Q: What is the target, and where is its site?

A: It is a PqqD family protein from Eubacteriales, possibly just one domain. The site spans strands, loops and helices. Every structure and effect here is computed, with no experimental confirmation.

Q: The target sequence is MKIKNGFVMKEVAGSNVVVKVCGNVDFDSMMTLNESAAILWKKLEDGADFAQLIETLLTEYETNRKTAEKDVLVFVKKLEDAGILE

The starting 93-residue minibinder is KRSLHNLFYIFMFEGGKLYVYVPVDEEEELSEEEKKELIKEQLKILKEIVEALLEQYADDEDDEEFKDFYKRIMKAIGEALDKPTYEIFAAAQ

Predicted complex (target, then binder):
Amino acid sequence: MKIKNGFVMKEVAGSNVVVKVCGNVDFDSMMTLNESAAILWKKLEDGADFAQLIETLLTEYETNRKTAEKDVLVFVKKLEDAGILE
Amino acid sequence: KRSLHNLFYIFMFEGGKLYVYVPVDEEEELSEEEKKELIKEQLKILKEIVEALLEQYADDEDDEEFKDFYKRIMKAIGEALDKPTYEIFAAAQ
């Protein structure tokens, strides 16, 4: 799983903001991510599978595998539905 | 370390539609009034973020396209504040 070309995350006013860019900056869409989502986004920029995203959450946060699996599944589903994943 | 309650986007604006994620603890059940207040607070934060974007891009890209985006998203924010529609996402534990 990998973020499609044309989506860029940047920090704005202390928040992680994703904008769609098609050559130049395209402000047709915007999304804000919290800290944990931004960490997973960075992994997906390089390409990652479900297991890698789950291990990332288990490493970075006080959570359990069942919770991490559920959260990753929901996050990835939202990105798929928004057409952000290759 | 932080809880994993907020693993989602907080706001998403796409195709002229604004989606607002209101992070709540999984154990909480909120009244409709409480949900509306949380949404209003989140929309105020979104407004500040959009204004900060404007400041970052005001002198760099002379852009009718950015001005159009600002107008559209501020309109969507105003409509959500006047007649709130929302999706509540409970953080998984």
């Amino acid at each position: 799983m990998k973020i499609k070309n044309g989506f860029v995350m940047k920090e704005v006013a202390g928040s992680n903001v994703v904008v769609k860019v098609c050559g130049n900056v395209d402000f047709d869409s915007m999304m804000t991510l919290n800290e944990s989502a931004a960490i997973l986004w960075k992994k997906l920029e390089d390409g990652a599978d479900f297991a890698q995203l789950i291990e990332t959450l288990l490493t970075e946060y006080e959570t359990n595998r069942k919770t991490a699996e559920k959260d990753v599944l929901v996050f990835v589903k939202k990105l798929e539905d928004a057409g952000i994943l290759e | 370390k932080r809880s994993l309650h907020n693993l989602f986007y907080i706001f998403m604006f796409e195709g002229g539609k604004l989606y607002v994620y209101v992070p709540v603890d999984e154990e909480e059940e909120l009244s409709e009034e409480e949900k509306k207040e949380l949404i209003k607070e989140q929309l105020k934060i979104l407004k500040e973020i959009v204004e900060a974007l404007l400041e970052q891009y005001a002198d760099d890209e002379d852009d009718e396209e950015f001005k159009d985006f600002y107008k559209r998203i501020m309109k969507a924010i105003g409509e959500a504040l006047d007649k709130p529609t929302y999706e509540i996402f409970a953080a998984a534990q």

Each design changes the binder from the reference, the best so far. Is R2->I, I49->E and F89->Q better, worse or the same for binding?

A: Predicted worse. R2 forms a salt bridge with target E35, I49 lies against target V12 and S15, and F89 against target K78. The new placement is too uncertain to show what replaces these contacts.

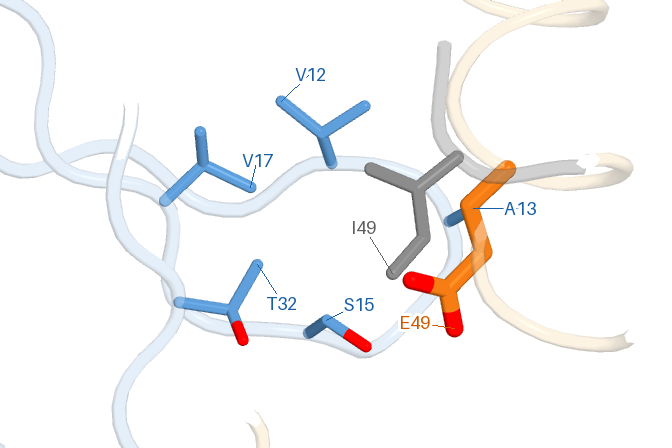
I49->E overlaid on the earlier pose near target V12 and S15, with the old side chain gray, the new orange and target residues blue. Only one of the repeated predictions is pictured each time, with dashes for its possible hydrogen bonds; the text counts only contacts that most of the models share.

Q: R2->P with F8->Y: keep or toss?

A: Either; predicted binding is about level, so the reference stays. Proline cannot retain R2's salt bridge, and tyrosine adds a hydroxyl to a ring lying against target V74 and F75. The new contacts cannot be reliably modelled.

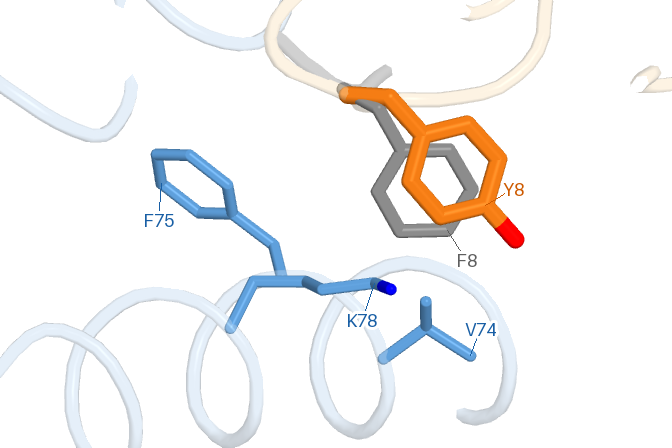
F8->Y near target V74, F75 and K78.

Q: Would S3->Q, L7->I and L53->V be a gain or a loss?

A: A predicted loss. S3 only grazes the target, but L7 nestles among target S36, A37, L40, L57 and D71, and L53 meets target V12. Reshaping those leucines may spoil the fit, though no dependable pose emerges.

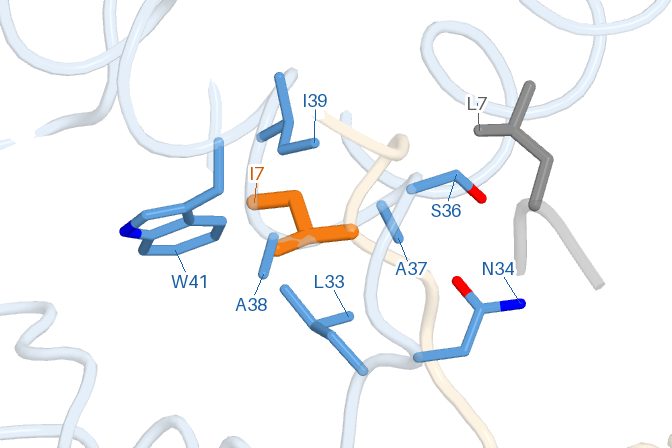
L7->I overlaid on the earlier pose near target N34, S36 and A37.

Q: How does N6->M, Y9->F and D25->W compare?

A: Better in the prediction, and it becomes the reference. The binder shifts. N6 gives up a backbone hydrogen bond to target N34, and M6 takes over L7's pocket, also reaching target F75. Flexible, nonpolar methionine plausibly suits this largely greasy hollow. Position 9 leaves target M31 and K78 to pair backbones with target T32, replacing F11. W25 stays clear of the target.

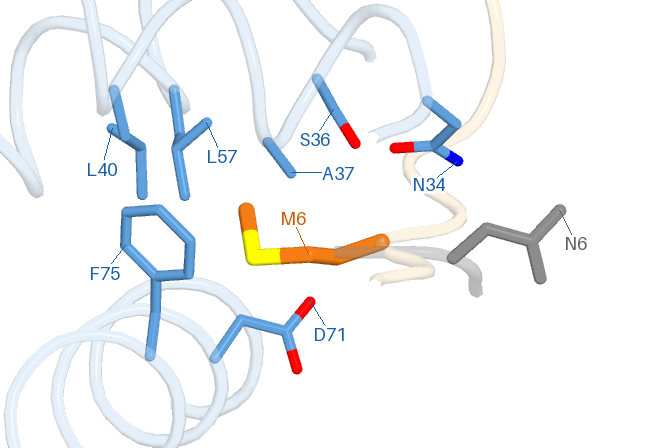
N6->M among target A37, L40, L57 and F75.

Q: Keep or toss R2->P, F8->Y and I49->A?

A: Keep; predicted binding improves, making this the reference. P2 trades the salt bridge for contact with target Y61, retaining a backbone bond to target E62. Y8 adds target M31 and A37 to F8's contacts with target L33, F75 and K78. A49 keeps target V17 but releases V12. The first two changes were neutral earlier, but the pose also differed, so alanine cannot take sole credit.

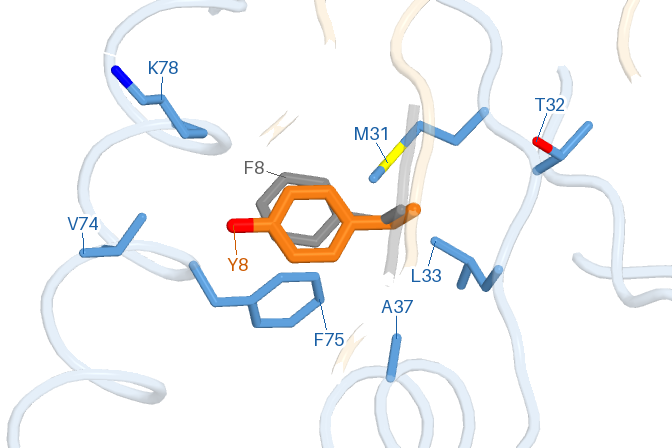
F8->Y beside target L33, F75 and K78.

Q: Is F9->M, L53->I and F69->M a gain or a loss?

A: Neither, as modelled. M9 retains the pairing with target T32, which needs only backbone atoms. I53 keeps target V19 and exchanges K10 for V25 and F27, while M69 moves from target V25 and D28 to D26 and F27. These trades may balance out.

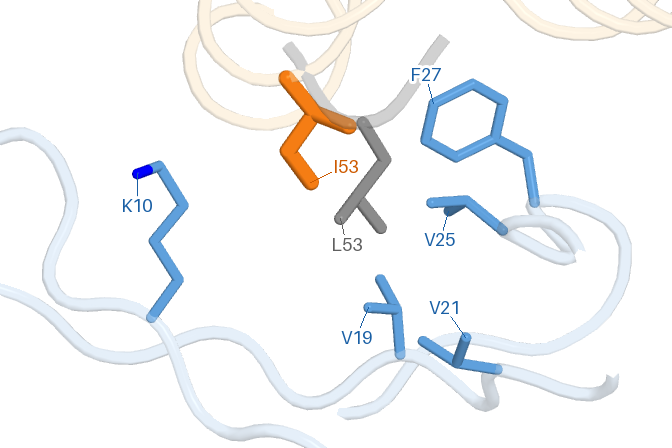
L53->I near target V19, V25 and F27.

Q: Is L7->I with Q56->E better, worse or the same?

A: Predicted about the same. Position 7 now holds target N34 largely through backbone bonds, which isoleucine preserves. E56 turns a hydrogen bond to target K10 into a salt bridge, with no evident benefit.

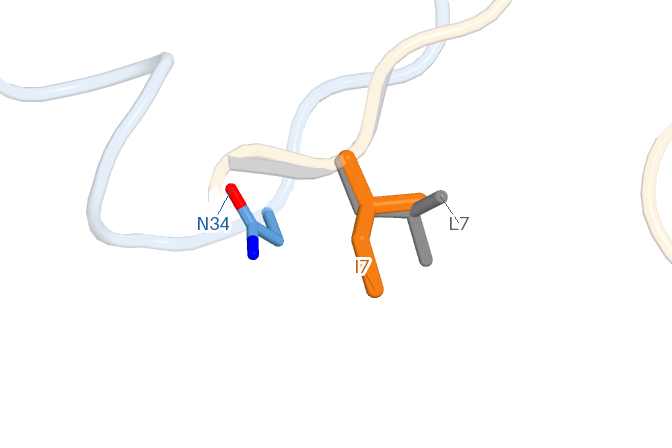
L7->I beside target N34.

Q: Y21->D with E65->D: keep or toss?

A: Either; predicted binding hardly moves, and the reference stands. D21 replaces tyrosine's hydrogen bond and packing against target K78 with a salt bridge, perhaps an even exchange. Position 65 has no lasting contact either way.

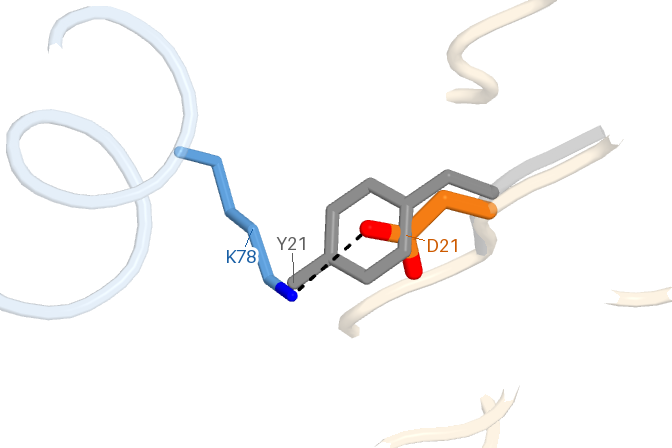
Y21->D beside target K78.

Q: Would P2->E, Q56->L and Y70->R be a gain or a loss?

A: A large predicted loss. E2 only brushes target Y61 and E62, losing proline's packing and backbone bond, perhaps repelled by nearby acids. L56 cannot hydrogen-bond to target K10, and R70 loses tyrosine's bonds to target D28 and the K20 backbone. Any of these could contribute.

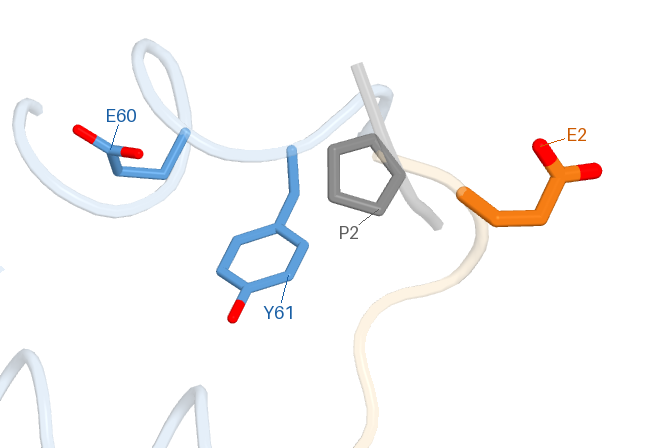
P2->E near target E60 and Y61.

Q: How does E26->P with I73->R fare?

A: Predicted better, so it is the new reference. Position 73 exchanges nonpolar contact with target M30 for a salt bridge to target D28, a plausible source of the gain. Y8 also gains a hydrogen bond to the backbone of target F75. Position 26 stays off the interface, though proline could help by stiffening its loop.

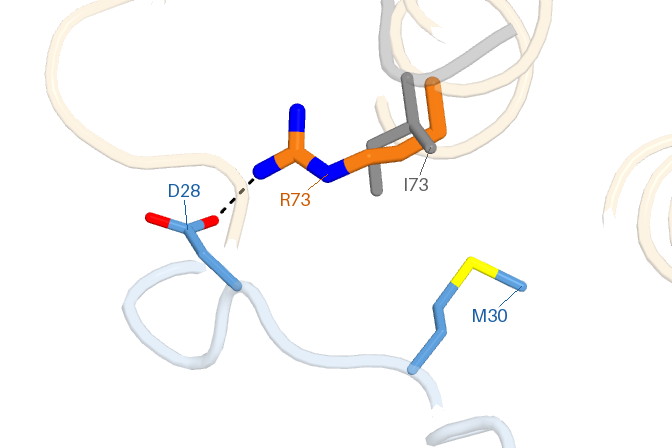
I73->R near target D28 and M30.

Q: Keep or toss M6->E with A49->T?

A: Toss; predicted binding worsens sharply. M6 fills the pocket by target L40 and F75, where glutamate would bury a charge near target D71. Threonine brings a polar branch to A49's contact with target V17. Both explanations are inferences, since the new pose is unreliable.

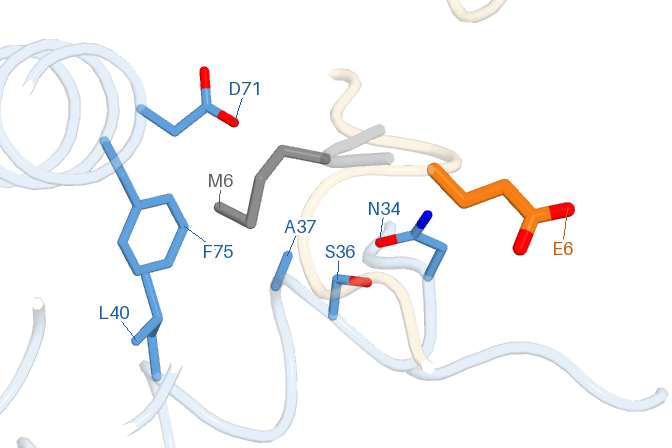
M6->E overlaid on the earlier pose near target L40, D71 and F75.

Q: Is P2->W with F66->Y a gain or a loss?

A: A predicted loss. W2 retains proline's contacts with target Y61 and E62. Y66 keeps target V21 and swaps G23 for C22, while binder F13 loses target M30. These modest differences do not clearly explain the drop.

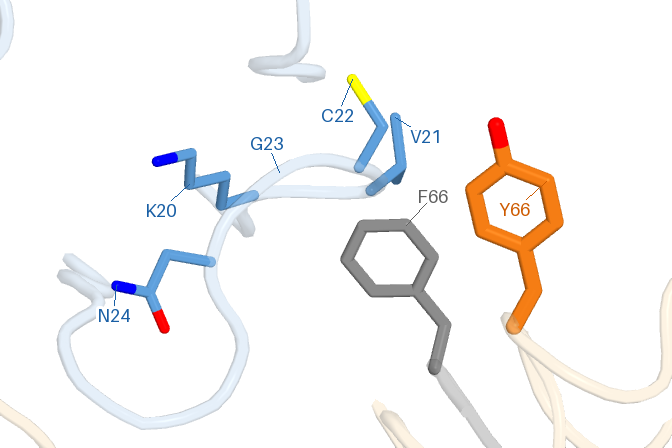
F66->Y near target V21, C22 and G23.

Q: Is L4->F with Y8->A better, worse or the same?

A: Predicted far worse. F4 adds target S36 and D71 to leucine's contacts with target L57, Y61 and T63. But A8 loses the ring's hold on target A37, F75 and K78, including the hydrogen bond. Emptying that space is the likelier cause.

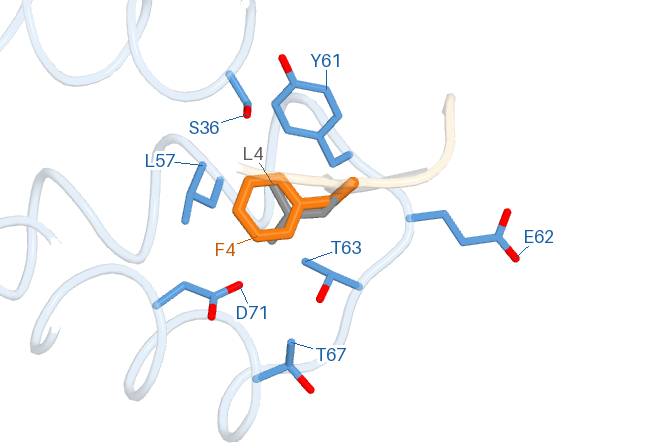
L4->F near target L57, Y61 and T63.

Q: F9->M, F11->M and I45->A: keep or toss?

A: Toss; computed binding falls steeply. M9 and M11 preserve backbone pairing with target T32 and M30. A45 loses isoleucine's contact with target V12 and scarcely reaches S15. Since F9->M appeared in a neutral design, suspicion falls on the other two.

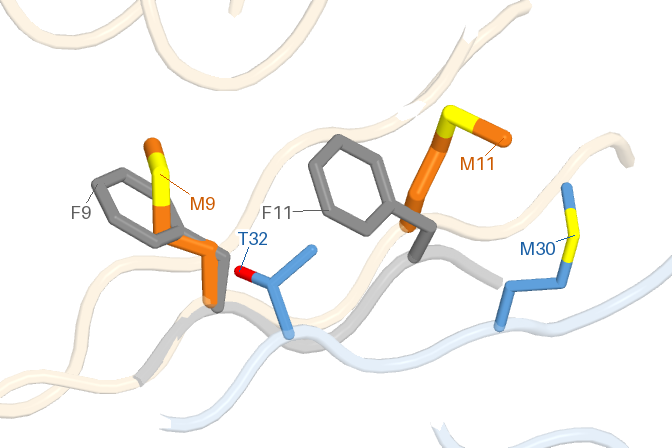
F11->M and F9->M alongside target M30 and T32.

Q: Would K1->S with A52->Q be a gain or a loss?

A: A predicted gain, and it becomes the reference. S1 keeps target Y61 and E62 but loses E60 and lysine's hydrogen bonds to the backbone of target L58 and T59. Q52 just skims target K10 and V12, which alanine misses. The contacts leave the gain unexplained.

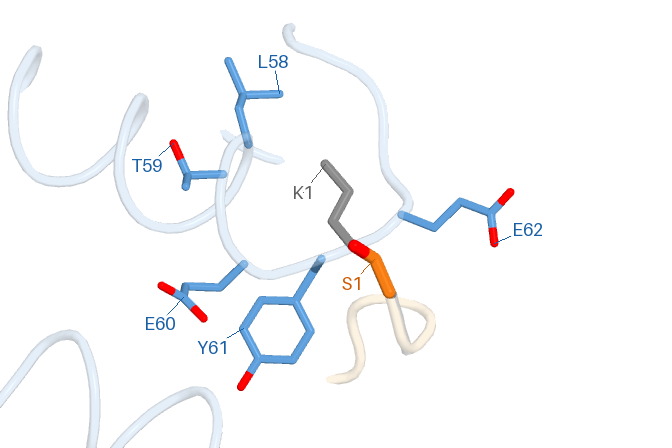
K1->S near target T59, Y61 and E62.

Q: How does S3->P with A91->Q compare?

A: About the same in the prediction, so the reference stays. Position 3 grazes target Y61 and E62 either way. Q91 turns a glancing contact with target K78 into a hydrogen bond, perhaps too exposed to matter.

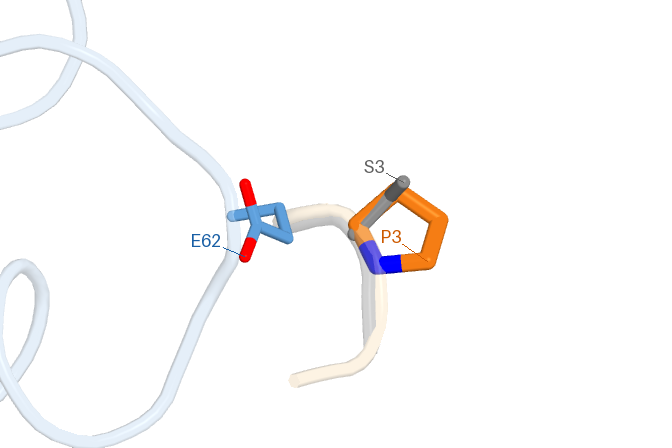
S3->P near target E62.

Q: Which design is best overall?

A: The one that adds K1->S and A52->Q. Its interface is confidently modelled, and its predicted binding is far better than the start's.

Its sequence is SPSLHMLYFIFMFEGGKLYVYVPVWPEEELSEEEKKELIKEQLKILKEAVEQLLEQYADDEDDEEFKDFYKRRMKAIGEALDKPTYEIFAAAQ

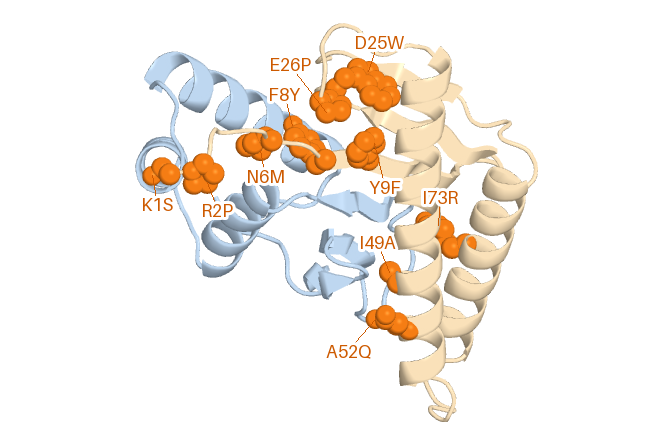
The final complex, with the target pale blue, the binder pale orange and side chains differing from the start as orange spheres.

Q: What does this target want from a binder?

A: Changes come in groups, so individual roles are inferred. The predictions favor nonpolar M6 in the pocket by target A37, L40 and F75, aromatic Y8 against target L33, F75 and K78, and compact P2 with L4 against target Y61. Binder positions 7, 9, 11 and 13 pair backbones with target N34, T32, M30 and D28, and 7 and 9 tolerate similar nonpolar side chains.

On the binder's helices, they favor bulky, nonpolar I45 against target V12, small A49 against target V17, F66 against target V21, Y70 bonding to the target's K20 backbone, and positive R73 opposite target D28.

They argue against acids at binder positions 2 and 6, polar side chains at 49, and alanine at 8 or 45. New salt bridges to target K10 or K78 bring no clear predicted benefit.